Student: How does a nanobody grip a helical surface where greasy leucine, isoleucine and valine side chains lie among polar and positively charged groups? Covering the first kind sheds water, but burying the second without a partner costs energy. The site belongs to a bacterial anti-sigma factor antagonist, and I number both chains sequentially, without an antibody scheme.

Target: MEIQQREQEGVLVFELSGKIIGGPDASKINDKLHEFSESGHLHVVADLSKVNWMNSSGLGIIISALTTVRNAGGELKIAAATEKIKNLLTITKLTNVIKLYDTVEEAIADF

Starting nanobody: DVQLQASGGGSVQAGGSLRLSCVASQNIEDFALMGWYRQVPGSQRERVALIIADDTDYAGSVEGRFTISRDNAKNSIYLQMNNLKPEDSAVYYCRALAKRDYWGQGTQVTVSS

The two are predicted to dock like this:
Amino acid sequence: MEIQQREQEGVLVFELSGKIIGGPDASKINDKLHEFSESGHLHVVADLSKVNWMNSSGLGIIISALTTVRNAGGELKIAAATEKIKNLLTITKLTNVIKLYDTVEEAIADF
Amino acid sequence: DVQLQASGGGSVQAGGSLRLSCVASQNIEDFALMGWYRQVPGSQRERVALIIADDTDYAGSVEGRFTISRDNAKNSIYLQMNNLKPEDSAVYYCRALAKRDYWGQGTQVTVSS
């Protein structure tokens, strides 16, 4: 998994690419989130537009990131997931805990 | 509001078994995550066993010895702990993640050599 990050309108955007399957991927995301968590009210968007596959350990990574962000007083949103990934998030009930948006811009606007 | 009640802890000799239970005050089918964490004094809570969606995830130190299960009709999850070691001694907390993050009160497990 590759991670690129940017700040857009005060929101931290993580662009995730490839397969989200667990292992060292969890460390990458959590380390970056801890670097930004000291400011409080951390608003984060996970851009899944380039994610082509995810398993249950990968869902655990998303849940861990959500936990880190909420502990810092912020919120995590998901944007631009493909239909396959949207269906996975719905079947696994992650959509009950994290809001999904069609675009990063829509997710940012709803903060 | 979700309340979680953990039970089943106790004292056992190494090699023994225990079964932990966690009962939720509401339907658990909507939770994105349920599972067990443990904590020894002076350390952070660590993951033990989780149910994420319909799949299970274990810490390496307990894999093959512990089994997590769910009974939706009883709004409960369980942790079967076999071949217990002194290193497994801790307070075990159940957790449920829905729109909010919920934790039980914990149950003590003590394994003597």

Tutor: Every structure and outcome here is computed, with no laboratory measurement. In the starting model, the binder's L33, I52 and L97, one from each CDR loop, gather around the target's I63. The binder's R95 hydrogen-bonds to target T67, and its backbone bonds to target K93 and R70. Each variant is compared with the incumbent, the best design so far.

Student: Could L50→M/R95→L in the binder boost predicted binding?

Tutor: Yes, it likely does, and this variant becomes the incumbent. In CDR2, L50 has no steady contact, whereas M50 lies against the target's G60 and I63. In CDR3, L95 gives up arginine's hydrogen bond and only grazes T67. The binder's framework also gains hydrogen bonds, from Y37 to target S64 and from Q44 to target H34. Flexible methionine may suit the space beside a glycine, but neither replacement can take the credit alone.

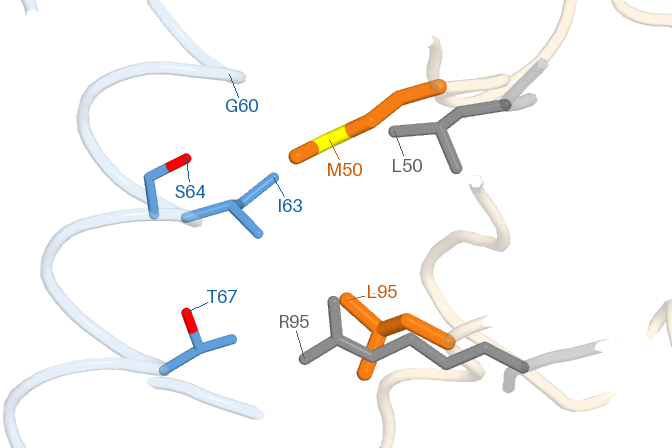
L50→M/R95→L beside target G60, I63, S64 and T67, with old side chains gray, new ones orange and target residues blue. Throughout, dashed lines are the polar contacts of just the one model drawn; only those that persist from model to model count as bonds in the text.

Student: Is L95→S bad news for binding?

Tutor: Yes, the predicted loss is large, and the model no longer places the binder with confidence. Leucine's faint contact with target T67 hardly explains that. Since arginine also allows a defined complex, a larger side chain here may help support the binder's own loop.

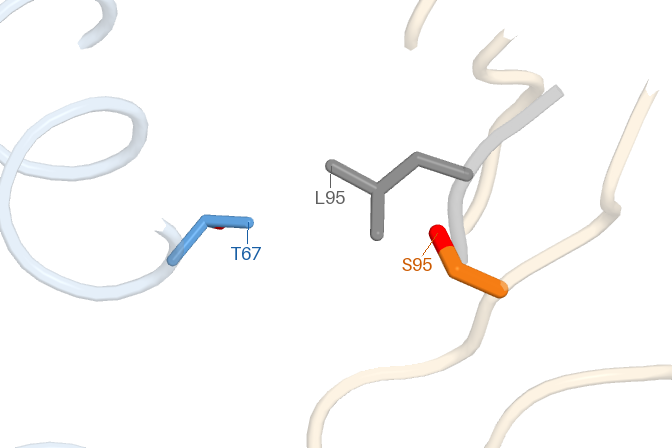
L95→S next to target T67.

Student: Is the predicted effect of I52→D on affinity positive, negative or null?

Tutor: Strongly negative. I52 in CDR2 rests on the target's L59, I63 and T92, and with aspartate no reliable arrangement emerges. A charge on this largely nonpolar patch would probably lose its water without finding a partner.

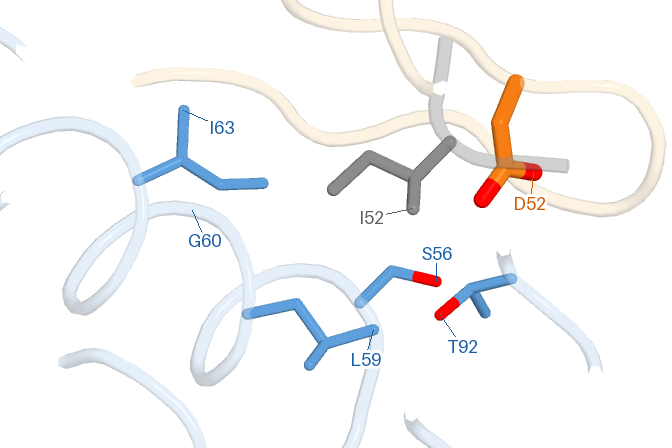
I52→D, laid onto the earlier design's pose, with target S56, L59, G60, I63 and T92.

Student: Does the T56→R/D101→K variant bind less or more tightly than the incumbent?

Tutor: Much less tightly, by prediction, and its placement is uncertain. The binder's T56 only brushes target S56, but D101 in CDR3 lies against T67 and forms a salt bridge with R70. Lysine would put like charges together there. That is a plausible cause, though the new arginine may contribute.

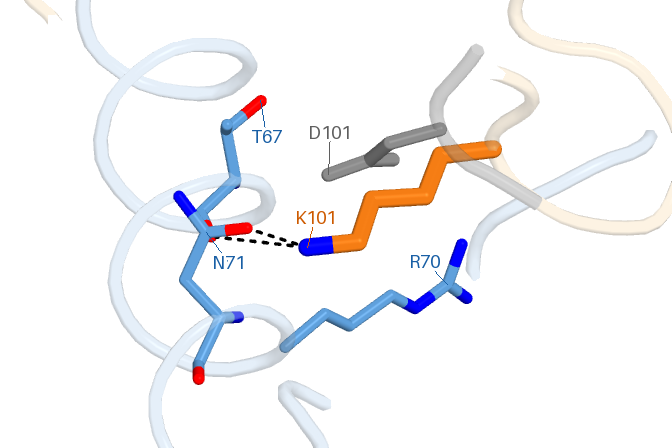
D101→K near target T67, R70 and N71.

Student: Is A53→E/L97→H a favourable change?

Tutor: No, it is predicted to be very unfavourable, leaving no trustworthy model of the complex. The binder's A53 sits against target T92, and L97 nestles among I63, L66 and V97. Both replacements bring polar groups to close nonpolar contacts, so either could be responsible.

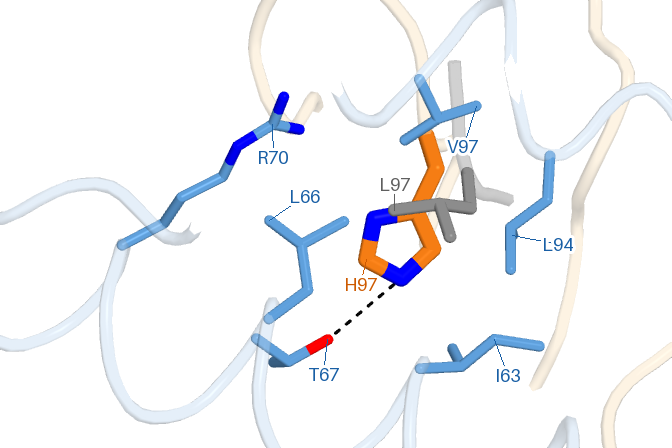
L97→H among target I63, L66, T67, R70, L94 and V97.

Student: Is this binder improved by K99→Y?

Tutor: It appears not; predicted binding falls steeply, with no dependable docking. K99 in CDR3 hydrogen-bonds to target R70 through its backbone, which tyrosine could also do, so the contacts leave this unexplained. Perhaps the ring disturbs the loop's shape.

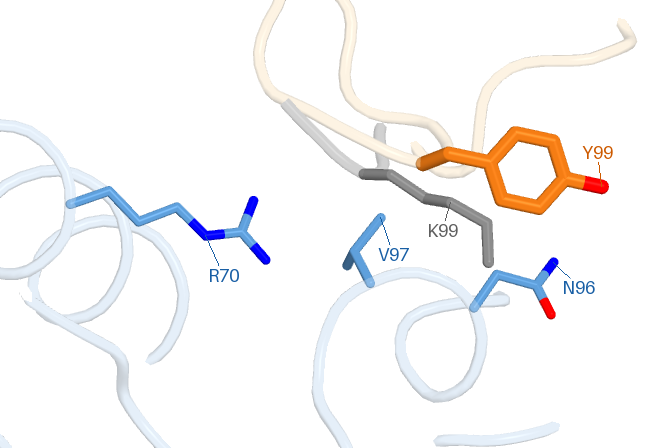
K99→Y near target R70, N96 and V97.

Student: Could A98→T/D101→E strengthen the interaction?

Tutor: No, it likely weakens it, and the binding geometry becomes doubtful. The binder's A98 offers a backbone hydrogen bond to target R70, the same residue that pairs with D101. Glutamate keeps the charge but reaches farther, while threonine adds a branch near the backbone. Either might upset the fit around that arginine.

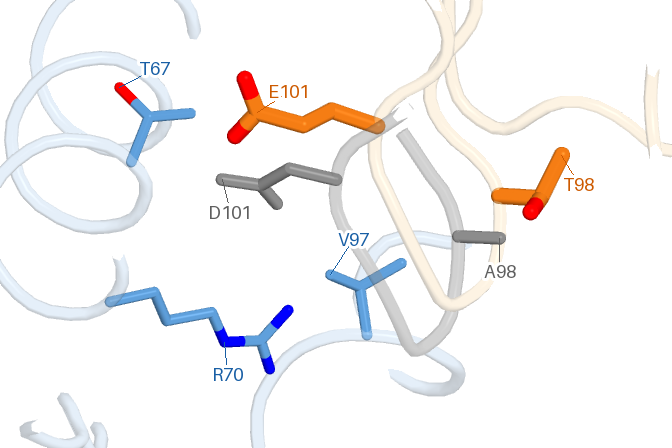
A98→T/D101→E with target T67, R70 and V97.

Student: Does L97→E/K99→Y spell trouble for binding?

Tutor: Yes, serious trouble in the prediction, which settles on no convincing complex. Glutamate would bring a charge to leucine's place among target I63, L66 and V97. But K99→Y is already very damaging alone, so this pair says little about position 97.

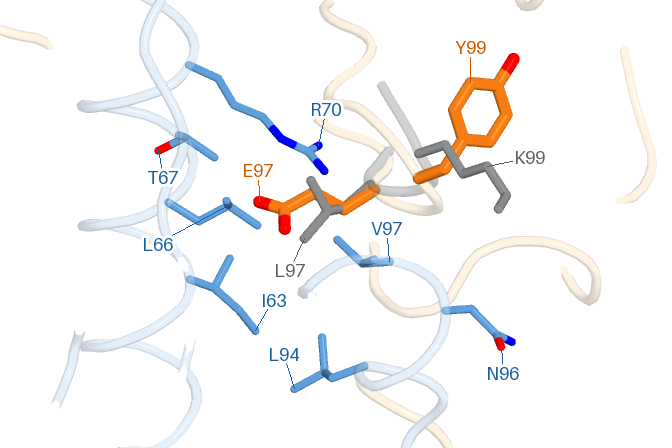
L97→E/K99→Y, laid onto the earlier design's pose, with target I63, L66, T67, R70, L94, N96 and V97.

Student: What is the expected effect of D57→E: positive, negative or null?

Tutor: About null, so the incumbent stays. In CDR2, both acids lie against the target's S56 and S57. Glutamate loses the hydrogen bond to S57, while the binder's R47 gains one to the backbone of target G60. The changes may offset each other, and this polar spot seems to accept either length.

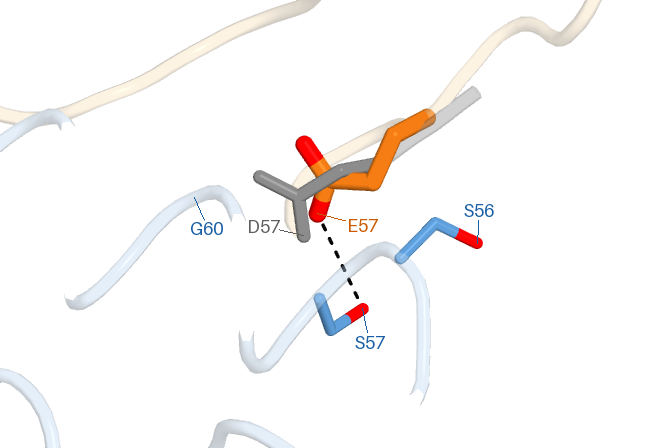
D57→E beside target S56, S57 and G60.

Student: Does L95→R/A98→T hold the target less or more tightly than the incumbent?

Tutor: Less tightly, the model suggests, with no secure orientation. Arginine returns to the position where it originally bonded to target T67, and threonine again replaces the alanine whose backbone meets R70. Both variants containing A98→T lose ground, which casts suspicion on it, but it never appears alone.

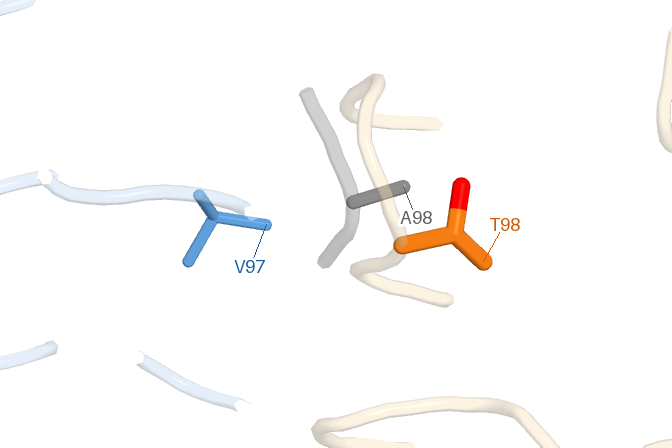
A98→T near target V97.

Student: Is A32→H favourable for binding?

Tutor: Yes, the predicted gain is large, and this is the new incumbent. In CDR1, histidine lies against target K93 just as alanine does, though its ring offers more surface. Around it, the binder's L33 moves from I63 to L94 and V97, Y37 settles against S64, and D55 loses a hydrogen bond to S56. I infer that histidine helps partly by reseating its neighbour on those nonpolar residues.

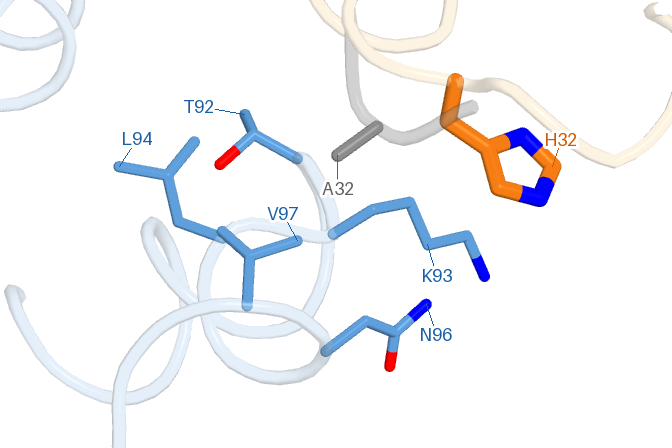
A32→H with target T92, K93, L94, N96 and V97.

Student: Does D57→S/L97→Y improve the binder?

Tutor: It appears not; computed binding is far worse, and the binder's position is unresolved. Serine removes the acid that bonds to target S57, and tyrosine puts a broad ring where leucine fits against I63 and L66. Crowding is possible, but the two effects cannot be separated.

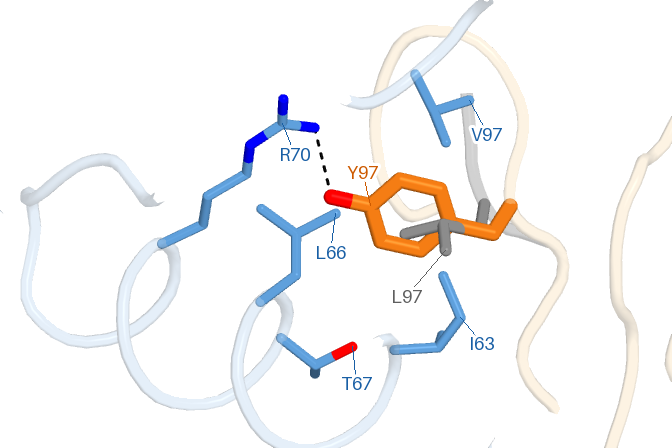
L97→Y among target I63, L66, T67, R70 and V97.

Student: Could L33→W/L97→N raise the affinity?

Tutor: No, it likely lowers it sharply, and no credible complex remains. The binder's L33 covers target L94 and V97, while L97 covers I63 and L66. Tryptophan may be too bulky for the first patch, asparagine too polar for the second, or both.

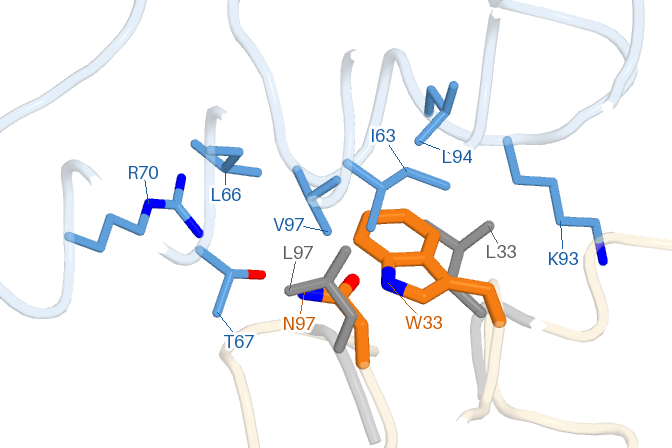
L33→W/L97→N with target I63, L66, T67, R70, K93, L94 and V97.

Student: Is L97→Q alone bad news?

Tutor: Yes, a large predicted loss. Glutamine hydrogen-bonds to target T67 but gives up leucine's contacts with I63 and L66. The binder's Y37 shifts from S64 to T67, its R47 bonds to S64, and its I52 leaves T92. This variant isolates position 97, and it suggests that new hydrogen bonds do not repay the lost nonpolar packing.

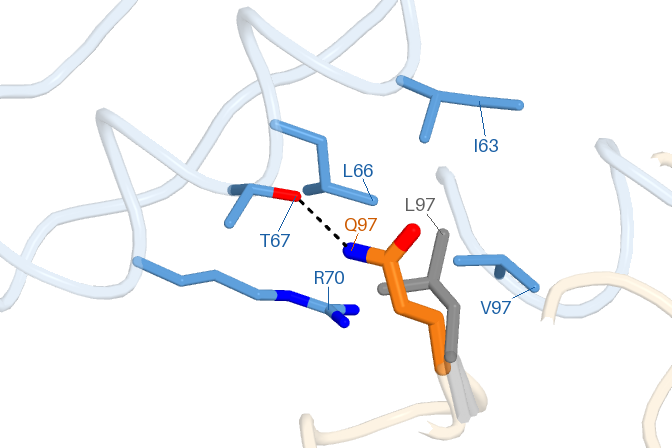
L97→Q among target I63, L66, T67, R70 and V97.

Student: Is the computed effect of D57→E/A98→G positive, negative or null?

Tutor: Positive, and the variant takes over as incumbent. E57 lies against target S56 and S57 without aspartate's hydrogen bond, and G98 keeps the backbone bond to R70. The binder's R47 gains a bond to S64, while Y37 packs less against that serine. Glycine may let CDR3 settle more easily. D57→E alone is neutral, which points toward glycine, but that comparison predates H32, so the credit remains uncertain.

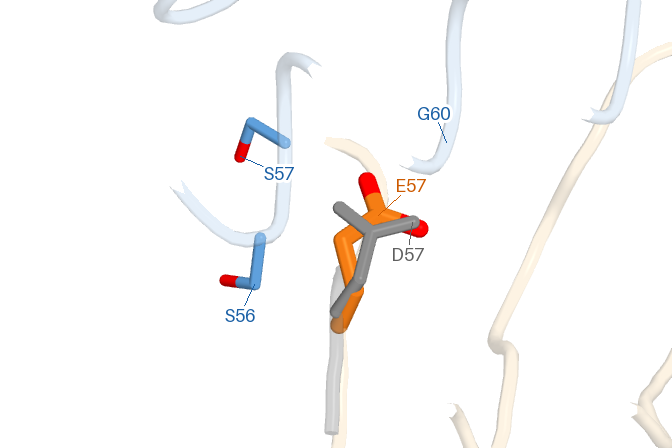
D57→E with target S56, S57 and G60.

Student: Does the L33→S variant bind less or more tightly than the incumbent?

Tutor: Far less tightly, according to the prediction. Serine abandons target L94 and V97 and scarcely reaches I63. The binder's H32 gains contact with L94 and a bond to the backbone of T92, and L95 moves closer to T67. However, M50 and L97 both lose I63, and I52 loses T92. Leucine at 33 therefore seems to help seat all three loops.

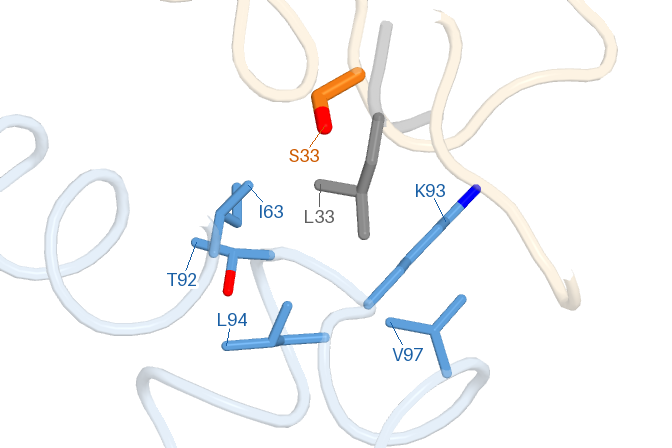
L33→S with target I63, T92, K93, L94 and V97.

Student: Which design comes out best overall?

Tutor: The one carrying A32→H/L50→M/D57→E/R95→L/A98→G. It is predicted to bind far better than the start, with a confidently modelled interface.

Its sequence: DVQLQASGGGSVQAGGSLRLSCVASQNIEDFHLMGWYRQVPGSQRERVAMIIADDTEYAGSVEGRFTISRDNAKNSIYLQMNNLKPEDSAVYYCLALGKRDYWGQGTQVTVSS

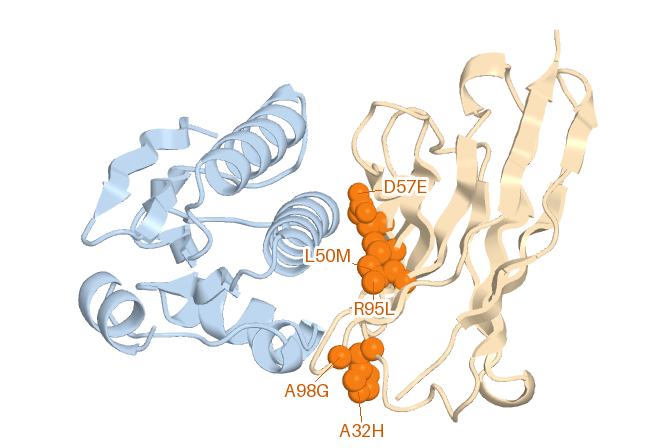
The final complex, with the target pale blue, the binder pale orange and side chains that differ from the start as orange spheres.

Student: What does this target want from a binder?

Tutor: The predictions favour a nonpolar centre. The binder's M50, I52 and L97 gather on target I63, with I52 also reaching L59 and T92, and L33 covers L94 and V97. Single replacements give the firmest support for aliphatic side chains at 33, 52 and 97. Histidine is preferred to alanine at 32, against target K93, and leucine to serine at 95.

Around that centre, the models keep polar partners: binder D101 and the backbone of a small residue at 98 for target R70, framework Y37 and R47 for S64, and Q44 for H34. Either acid serves at 57. The predictions argue against polar or charged replacements in the centre, even one that adds a hydrogen bond, and against tyrosine at 99. With less certainty, because they appear only in pairs, they also discourage bulky rings at 33 and 97, threonine at 98 and a positive charge facing R70.